Our target was the DUF6415 family natural product biosynthesis protein from Streptomyces.

Target sequence: MDSDETQIEQLLGQALAPYSDRPDAEGVARLTADLVASGQALYARLSAIPPGRRTERGRAALAEWSYFVDAGPTGRGDHASWNHARTLARILRNMLTTVGQRPSACGNCLTS

Starting minibinder: NEEDEGLTEEEKIEKEIIDLILEIMHILKEAKFKIENLLRSPESLEENLKTLKEIIDDISQVVKEIIRKLQ

Computed backbone of the complex, before any changes:
């Protein structure tokens, strides 16, 4: 949990850095692949929750993730790839927050 | 054959600008999701507004690139 969460937070820091700090094309491609891998893992965890038990935040994050992962970037240019990575990162951030919203003994360790 | 000679420099710039406009439309799709989420459930108001601001800031950066290419 903490090791995976730390990796996700590092990815978020890279993807949501100031817009002008855009990495080169290879860097954006690697970042996108890592974001997708982490997001698919969180997507699977949230999807395992029965629909009647999902929070509205969780339901929204699942729908957004599914849409944008399937759509992909608008094109192949450096701006399109960077914008896509940043969109995925914002949704991943929401999924990470949702995973931390357990109603049992553990309070939320993540803030929105 | 080894070069793209079908386009003038002005046509290449115009194509780049069109691509940037299409990127803005894509980013606006994300903004639409956030607005729809607020309409369904306002409990995430602060988080969604913060994200919308981030999205607007990114759109501004893309618009600045368009303006730069027009000058």
């Amino acid at each position: 949990m903490d090791s995976d969460e730390t990796q996700i937070e590092q990815l978020l820091g890279q993807a949501l850095a100031p817009y002008s700090d855009r990495p080169d094309a290879e860097g954006v491609a690697r970042l996108t692949a890592d974001l997708v891998a982490s997001g698919q893992a969180l997507y699977a965890r949230l999807s395992a929750i029965p629909p009647g038990r999902r929070t509205e935040r969780g339901r929204a994050a699942l729908a957004e993730w599914s849409y944008f992962v399937d759509a992909g970037p608008t094109g192949r240019g450096d701006h399109a790839s960077w914008n896509h990575a940043r969109t995925l990162a914002r949704i991943l951030r929401n999924m990470l927050t949702t995973v931390g919203q357990r109603p049992s003994a553990c309070g939320n360790c993540l803030t929105s | 054959n080894e070069e793209d000679e079908g386009l003038t420099e002005e046509e290449k710039i115009e194509k780049e600008i069109i691509d940037l406009i299409l990127e803005i439309m894509h980013i606006l799709k994300e903004a639409k999701f956030k607005i729809e989420n607020l309409l369904r459930s306002p409990e995430s108001l602060e988080e969604n507004l913060k994200t919308l601001k981030e999205i607007i800031d990114d759109i501004s950066q893309v618009v600045k690139e368009i303006i730069r290419k027009l000058q």

Every structure and binding outcome here was predicted by computation, and none was measured.

The first step paired two swaps in the binder, R40Q and E54A. Arg40 had sat near a like charge, the target's Arg59, while Glu54 had formed a salt bridge with the target's Arg93. Predicted affinity fell sharply, and the starting design remained our baseline. The model could no longer place the binder reliably. Losing the bridge seemed the likelier cause, though neither swap was tested alone.

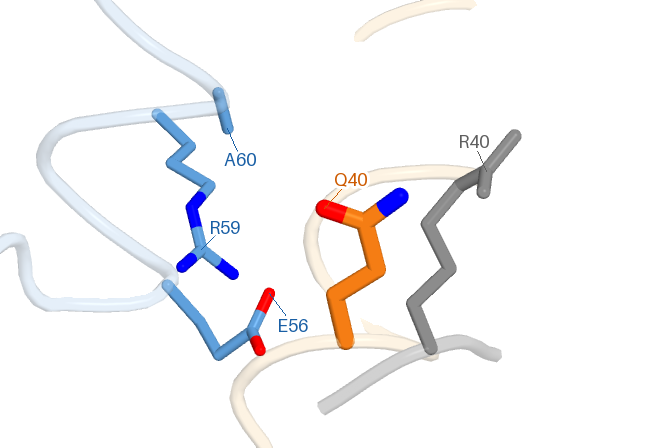
R40Q is shown with the old side chain in gray, the new one in orange, and target residues Glu56, Arg59 and Ala60 in blue. Throughout, dashed lines are the polar contacts of just the one model drawn; only those that persist from model to model count as bonds in the text.

Next came E23N with S44D. Glu23, on the binder's first helix, had touched the target's His79 and hydrogen-bonded to its Asn83 and Ala80 backbone. Ser44, in the binder's loop, had only grazed target Arg57. The pair ranked higher and became the baseline. Asn23 kept the bond to Asn83, Asp44 formed a salt bridge with Arg57, and the first helix gained contacts along the target's loop from Thr74 to Arg76. Either the shorter side chain or the added charge could have helped.

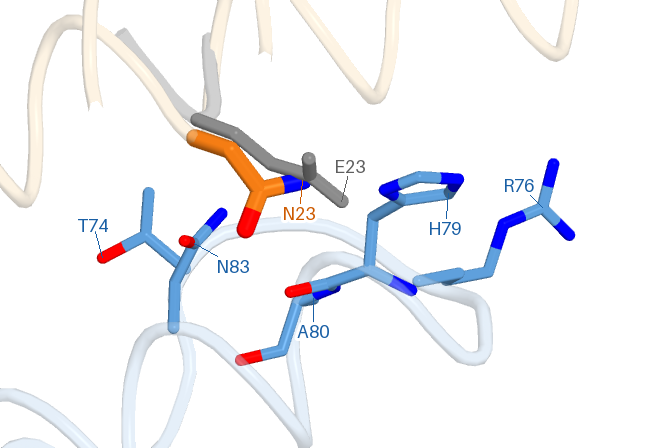
E23N is shown among target residues Thr74, Arg76, His79, Ala80 and Asn83.

N23Y then replaced that asparagine, which had nestled against the target's Ala80 and Asn83. Computed binding went down steeply. Tyr23 merely brushed target Thr74 and Asn83, and the binder's Asp19 and Leu22 lost their contacts with the target's loop. The ring was probably too bulky to let the helix lie close.

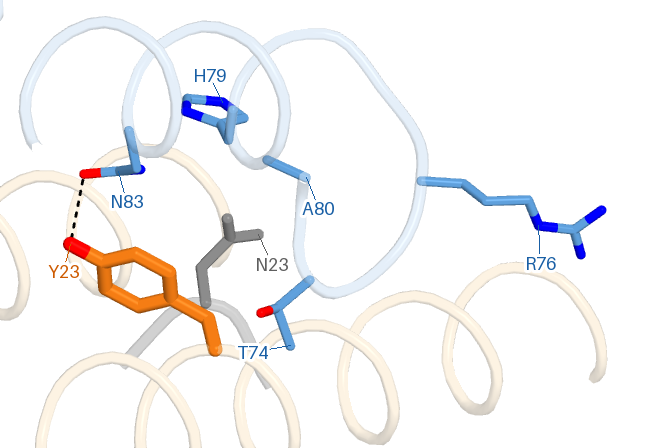
N23Y appears beside the target's Thr74, His79, Ala80 and Asn83.

The following step combined L22V and E30K. Leu22 had rested on target Gly75, while Glu30 had touched the target's Phe68, hydrogen-bonded to its Thr87 and formed a salt bridge with its Arg90. By the model, this variant was far less likely to bind. Val22 met target Thr74, and Lys30 paired with target Glu64 instead. Taking an acid away from Arg90 was a plausible cause, but the valine may have contributed.

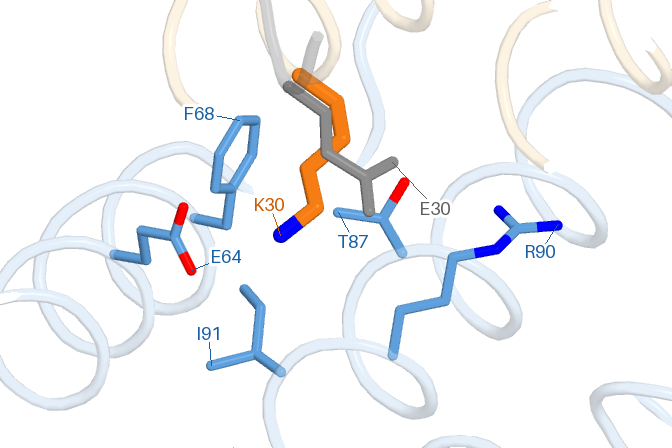
E30K is drawn with target residues Glu64, Phe68, Thr87 and Arg90.

On the binder's second helix, D58Q changed an aspartate that had bridged to the target's Arg86 and Arg90. The swap was predicted to impair binding severely. Gln58 still hydrogen-bonded to both arginines and also reached target Asn83 and Tyr19. Neutral hydrogen bonds apparently could not stand in for a negative charge at so positive a patch.

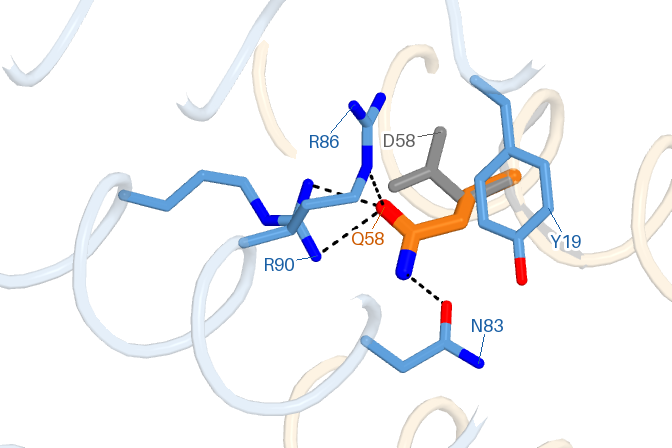
D58Q is shown with the target's Tyr19, Asn83, Arg86 and Arg90.

K34P and E47P put a proline into each binder helix. Lys34 had formed a salt bridge with target Glu64, and Glu47 one with target Arg57. Predicted affinity hardly moved, and the baseline stayed. Pro34 made no lasting contact, and Pro47 only skimmed Arg57. Both bridges therefore looked dispensable, although the contacts did not explain why a residue that usually disrupts helices was tolerated.

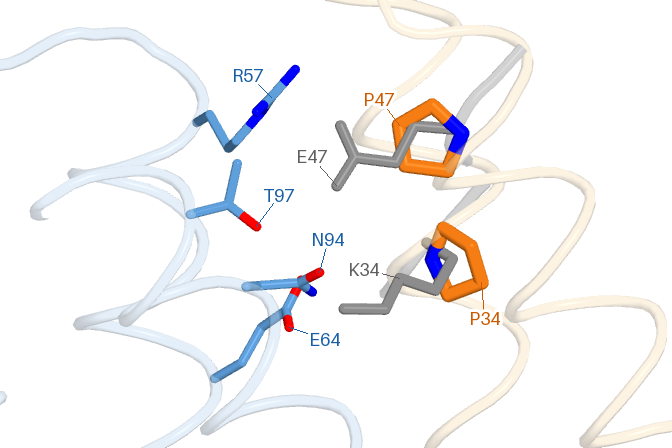
K34P and E47P appear with target residues Arg57, Glu64, Asn94 and Thr97.

F33L came together with R40E. Phe33 had lain against the target's Glu64, Tyr67 and Phe68, and in this baseline Arg40 had paired with target Glu56. The variant ranked lower. Leu33 kept the aromatic neighbours but lost Glu64, and Glu40 found no stable partner. The cost could have come from the smaller packing surface, the reversed charge or both.

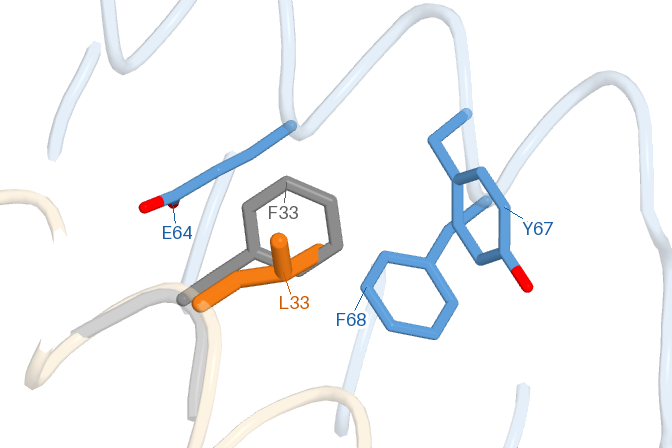
F33L is drawn beside the target's Glu64, Tyr67 and Phe68.

Another step joined E30K with E47P. Glu30 had engaged the target's Phe68, Thr87 and Arg90, and Glu47 its Arg57. Computed binding went down a long way, and no dependable bound arrangement emerged. Since E47P had been tolerated earlier, and both designs carrying Lys30 had fared badly, suspicion fell on the charge reversal at binder position 30.

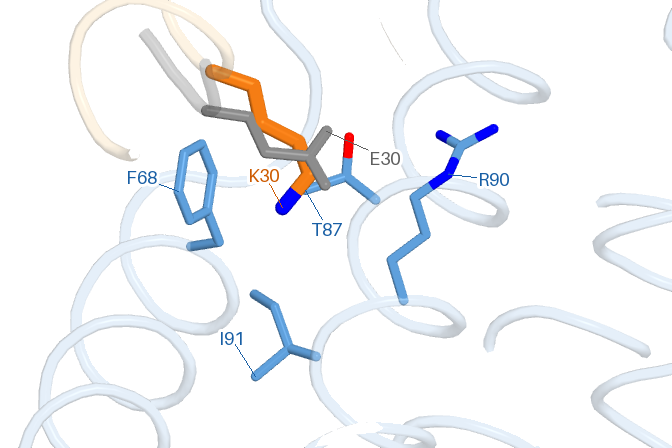
E30K is shown among target residues Phe68, Thr87, Arg90 and Ile91.

D58R returned to the aspartate that had paired with the target's Arg86 and Arg90. This design ranked far lower, and the model could not settle on how it would dock. An arginine would probably have repelled the target's arginines. Together with the glutamine result, this suggested that the position needed an acid.

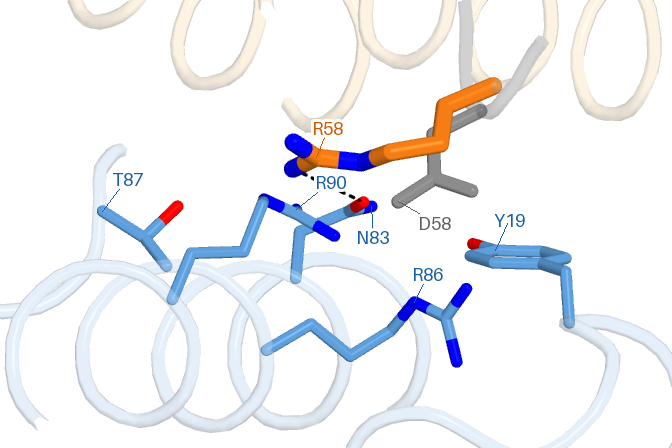
D58R appears with the target's Tyr19, Asn83, Arg86, Thr87 and Arg90.

E47N, on its own, removed the charge that Glu47 had offered to target Arg57. Computed binding held about level, and the swap was not kept. Asn47 hydrogen-bonded to target Asn94 instead. Perhaps that bond compensated, or perhaps the binder's Asp44 was already partner enough for Arg57.

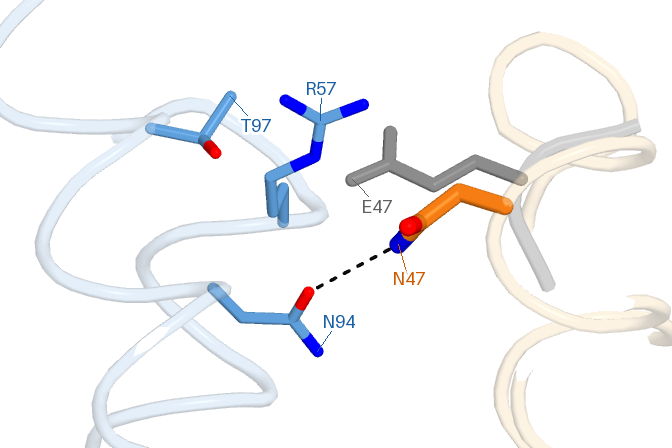
E47N is drawn near target residues Arg57, Asn94 and Thr97.

Back on the first helix, H26Y replaced a histidine that had touched the target's Phe68 and hydrogen-bonded to its Thr74. Predicted affinity rose, and this design became the baseline. Tyr26 kept both neighbours, added the target's Pro73, His84 and Thr87, and made its hydrogen bond to His84. The longer aromatic side chain seemed to fill the space between the target's loop and helices more completely.

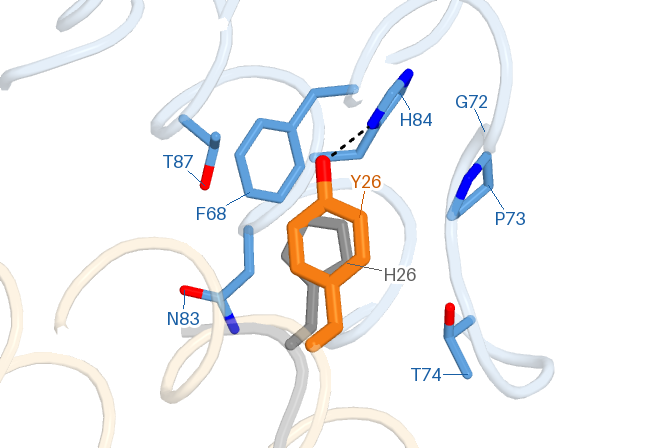
H26Y is shown among the target's Phe68, Pro73, Thr74, His84 and Thr87.

Y26R and E47D followed, changing the tyrosine that had reached from target Phe68 to His84 and the glutamate paired with target Arg57. The model judged the result less likely to bind. Asp47 preserved the salt bridge. Arg26 hydrogen-bonded to the target's Thr74, His84 and Gly72 backbone, but gave up Pro73 and Thr87. Given how tolerant position 47 had been, the lost ring packing was the likelier explanation.

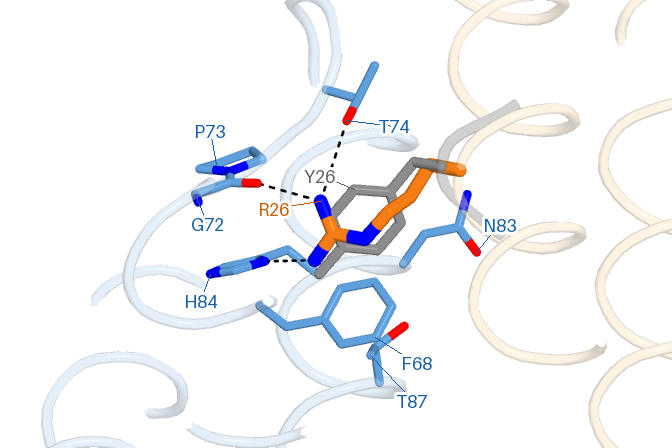
Y26R appears with target residues Phe68, Gly72, Pro73, Thr74, His84 and Thr87.

I27L reshaped a binder side chain that had leaned on target Asn83. It was predicted to improve binding and was carried into the baseline. Leu27 touched the same residue, while the binder's Thr51 gained a contact with target Arg90. Leucine generally suits helices better than isoleucine and may have eased the fit, though the contacts gave little to go on.

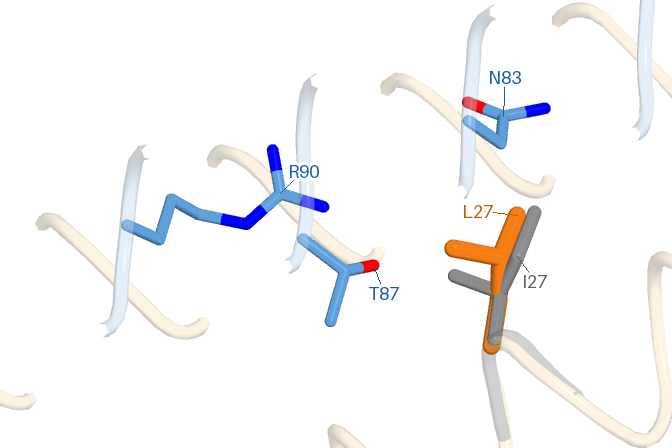
I27L is drawn beside the target's Asn83, Thr87 and Arg90.

K29W exchanged a lysine that had lain across the target's Tyr67 and Phe68. The ranking was essentially unchanged, so the lysine stayed. Trp29 pressed against Tyr67 and hydrogen-bonded to it, but no longer touched Phe68. The gain and the loss may have cancelled.

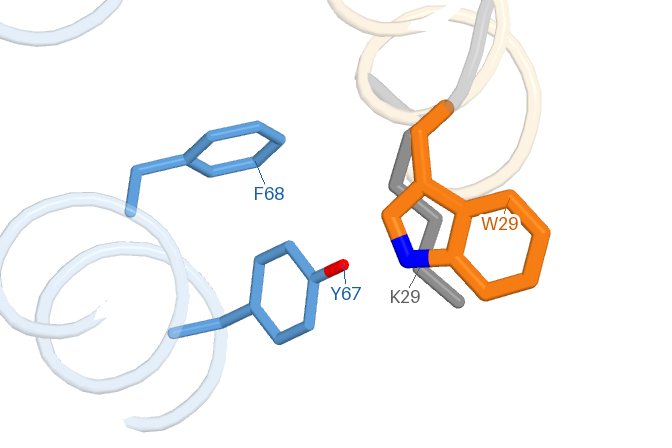
K29W is shown next to target residues Tyr67 and Phe68.

Then L27N was combined with E47Y. Leu27 had rested against target Asn83, and Glu47 had bridged to target Arg57. Predicted affinity fell. Asn27 hydrogen-bonded to Asn83, while Tyr47 lay against Arg57 and bonded to target Asn94. Trading a nonpolar side chain for a polar one at position 27 may have cost more than those bonds returned, but the tyrosine's share could not be separated.

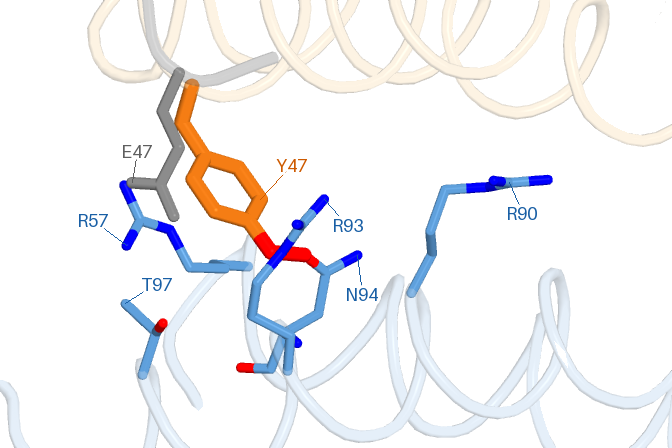
E47Y appears among the target's Arg57, Arg90, Arg93, Asn94 and Thr97.

In the binder's loop, S41K lengthened a residue that had scarcely reached target Glu56. Computed binding stayed much the same, and the baseline was retained. Lys41 made fuller contact with Glu56 without forming a salt bridge, and the binder's Thr51 lost its contact with target Arg90. The exchange apparently offered no net benefit.

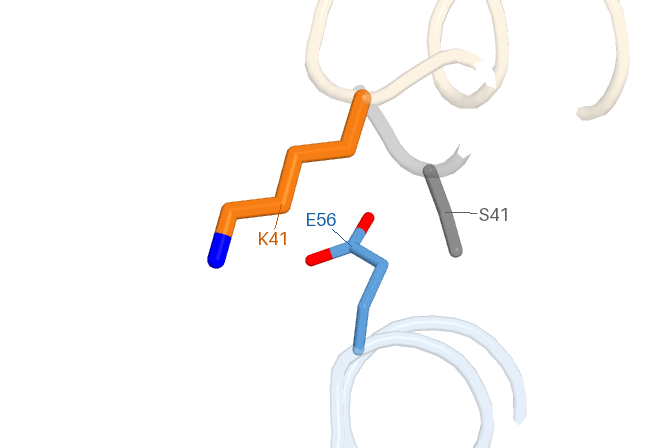
S41K is drawn with the target's Glu56.

The best design overall carried E23N, S44D, H26Y and I27L. It ranked far higher than the start, and its interface was predicted with confidence.

Final sequence: NEEDEGLTEEEKIEKEIIDLILNIMYLLKEAKFKIENLLRSPEDLEENLKTLKEIIDDISQVVKEIIRKLQ

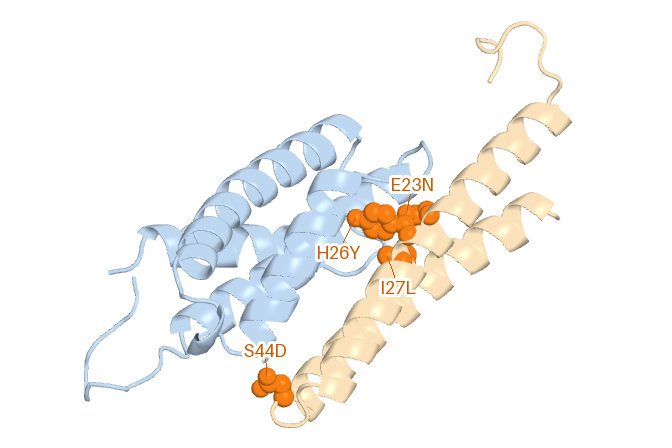
The whole final complex is shown with the target in pale blue, the binder in pale orange, and side chains that differ from the start as orange spheres.

So what did this target want from a binder? The predictions favored acids facing its arginines. The clearest case was the binder's Asp58, opposite target Arg86 and Arg90. Paired swaps gave less direct support to the binder's Glu30, Glu54 and Asp44, which met the target's Arg90, Arg93 and Arg57 respectively.

Along the binder's first helix, the predictions favored a close fit: tyrosine at 26 reaching target His84, leucine at 27 against target Asn83, and a compact polar residue such as asparagine at 23. Phenylalanine at 33, against the target's Tyr67 and Phe68, was probably worth keeping too. Binder positions 29, 34, 41 and 47 looked more forgiving.

The changes to avoid, by the model, were a neutral or positive residue at binder position 58, a bulky ring at 23 and, most likely, a positive charge at 30. New hydrogen bonds did not raise predicted affinity when they came at the price of a central salt bridge or snug nonpolar packing.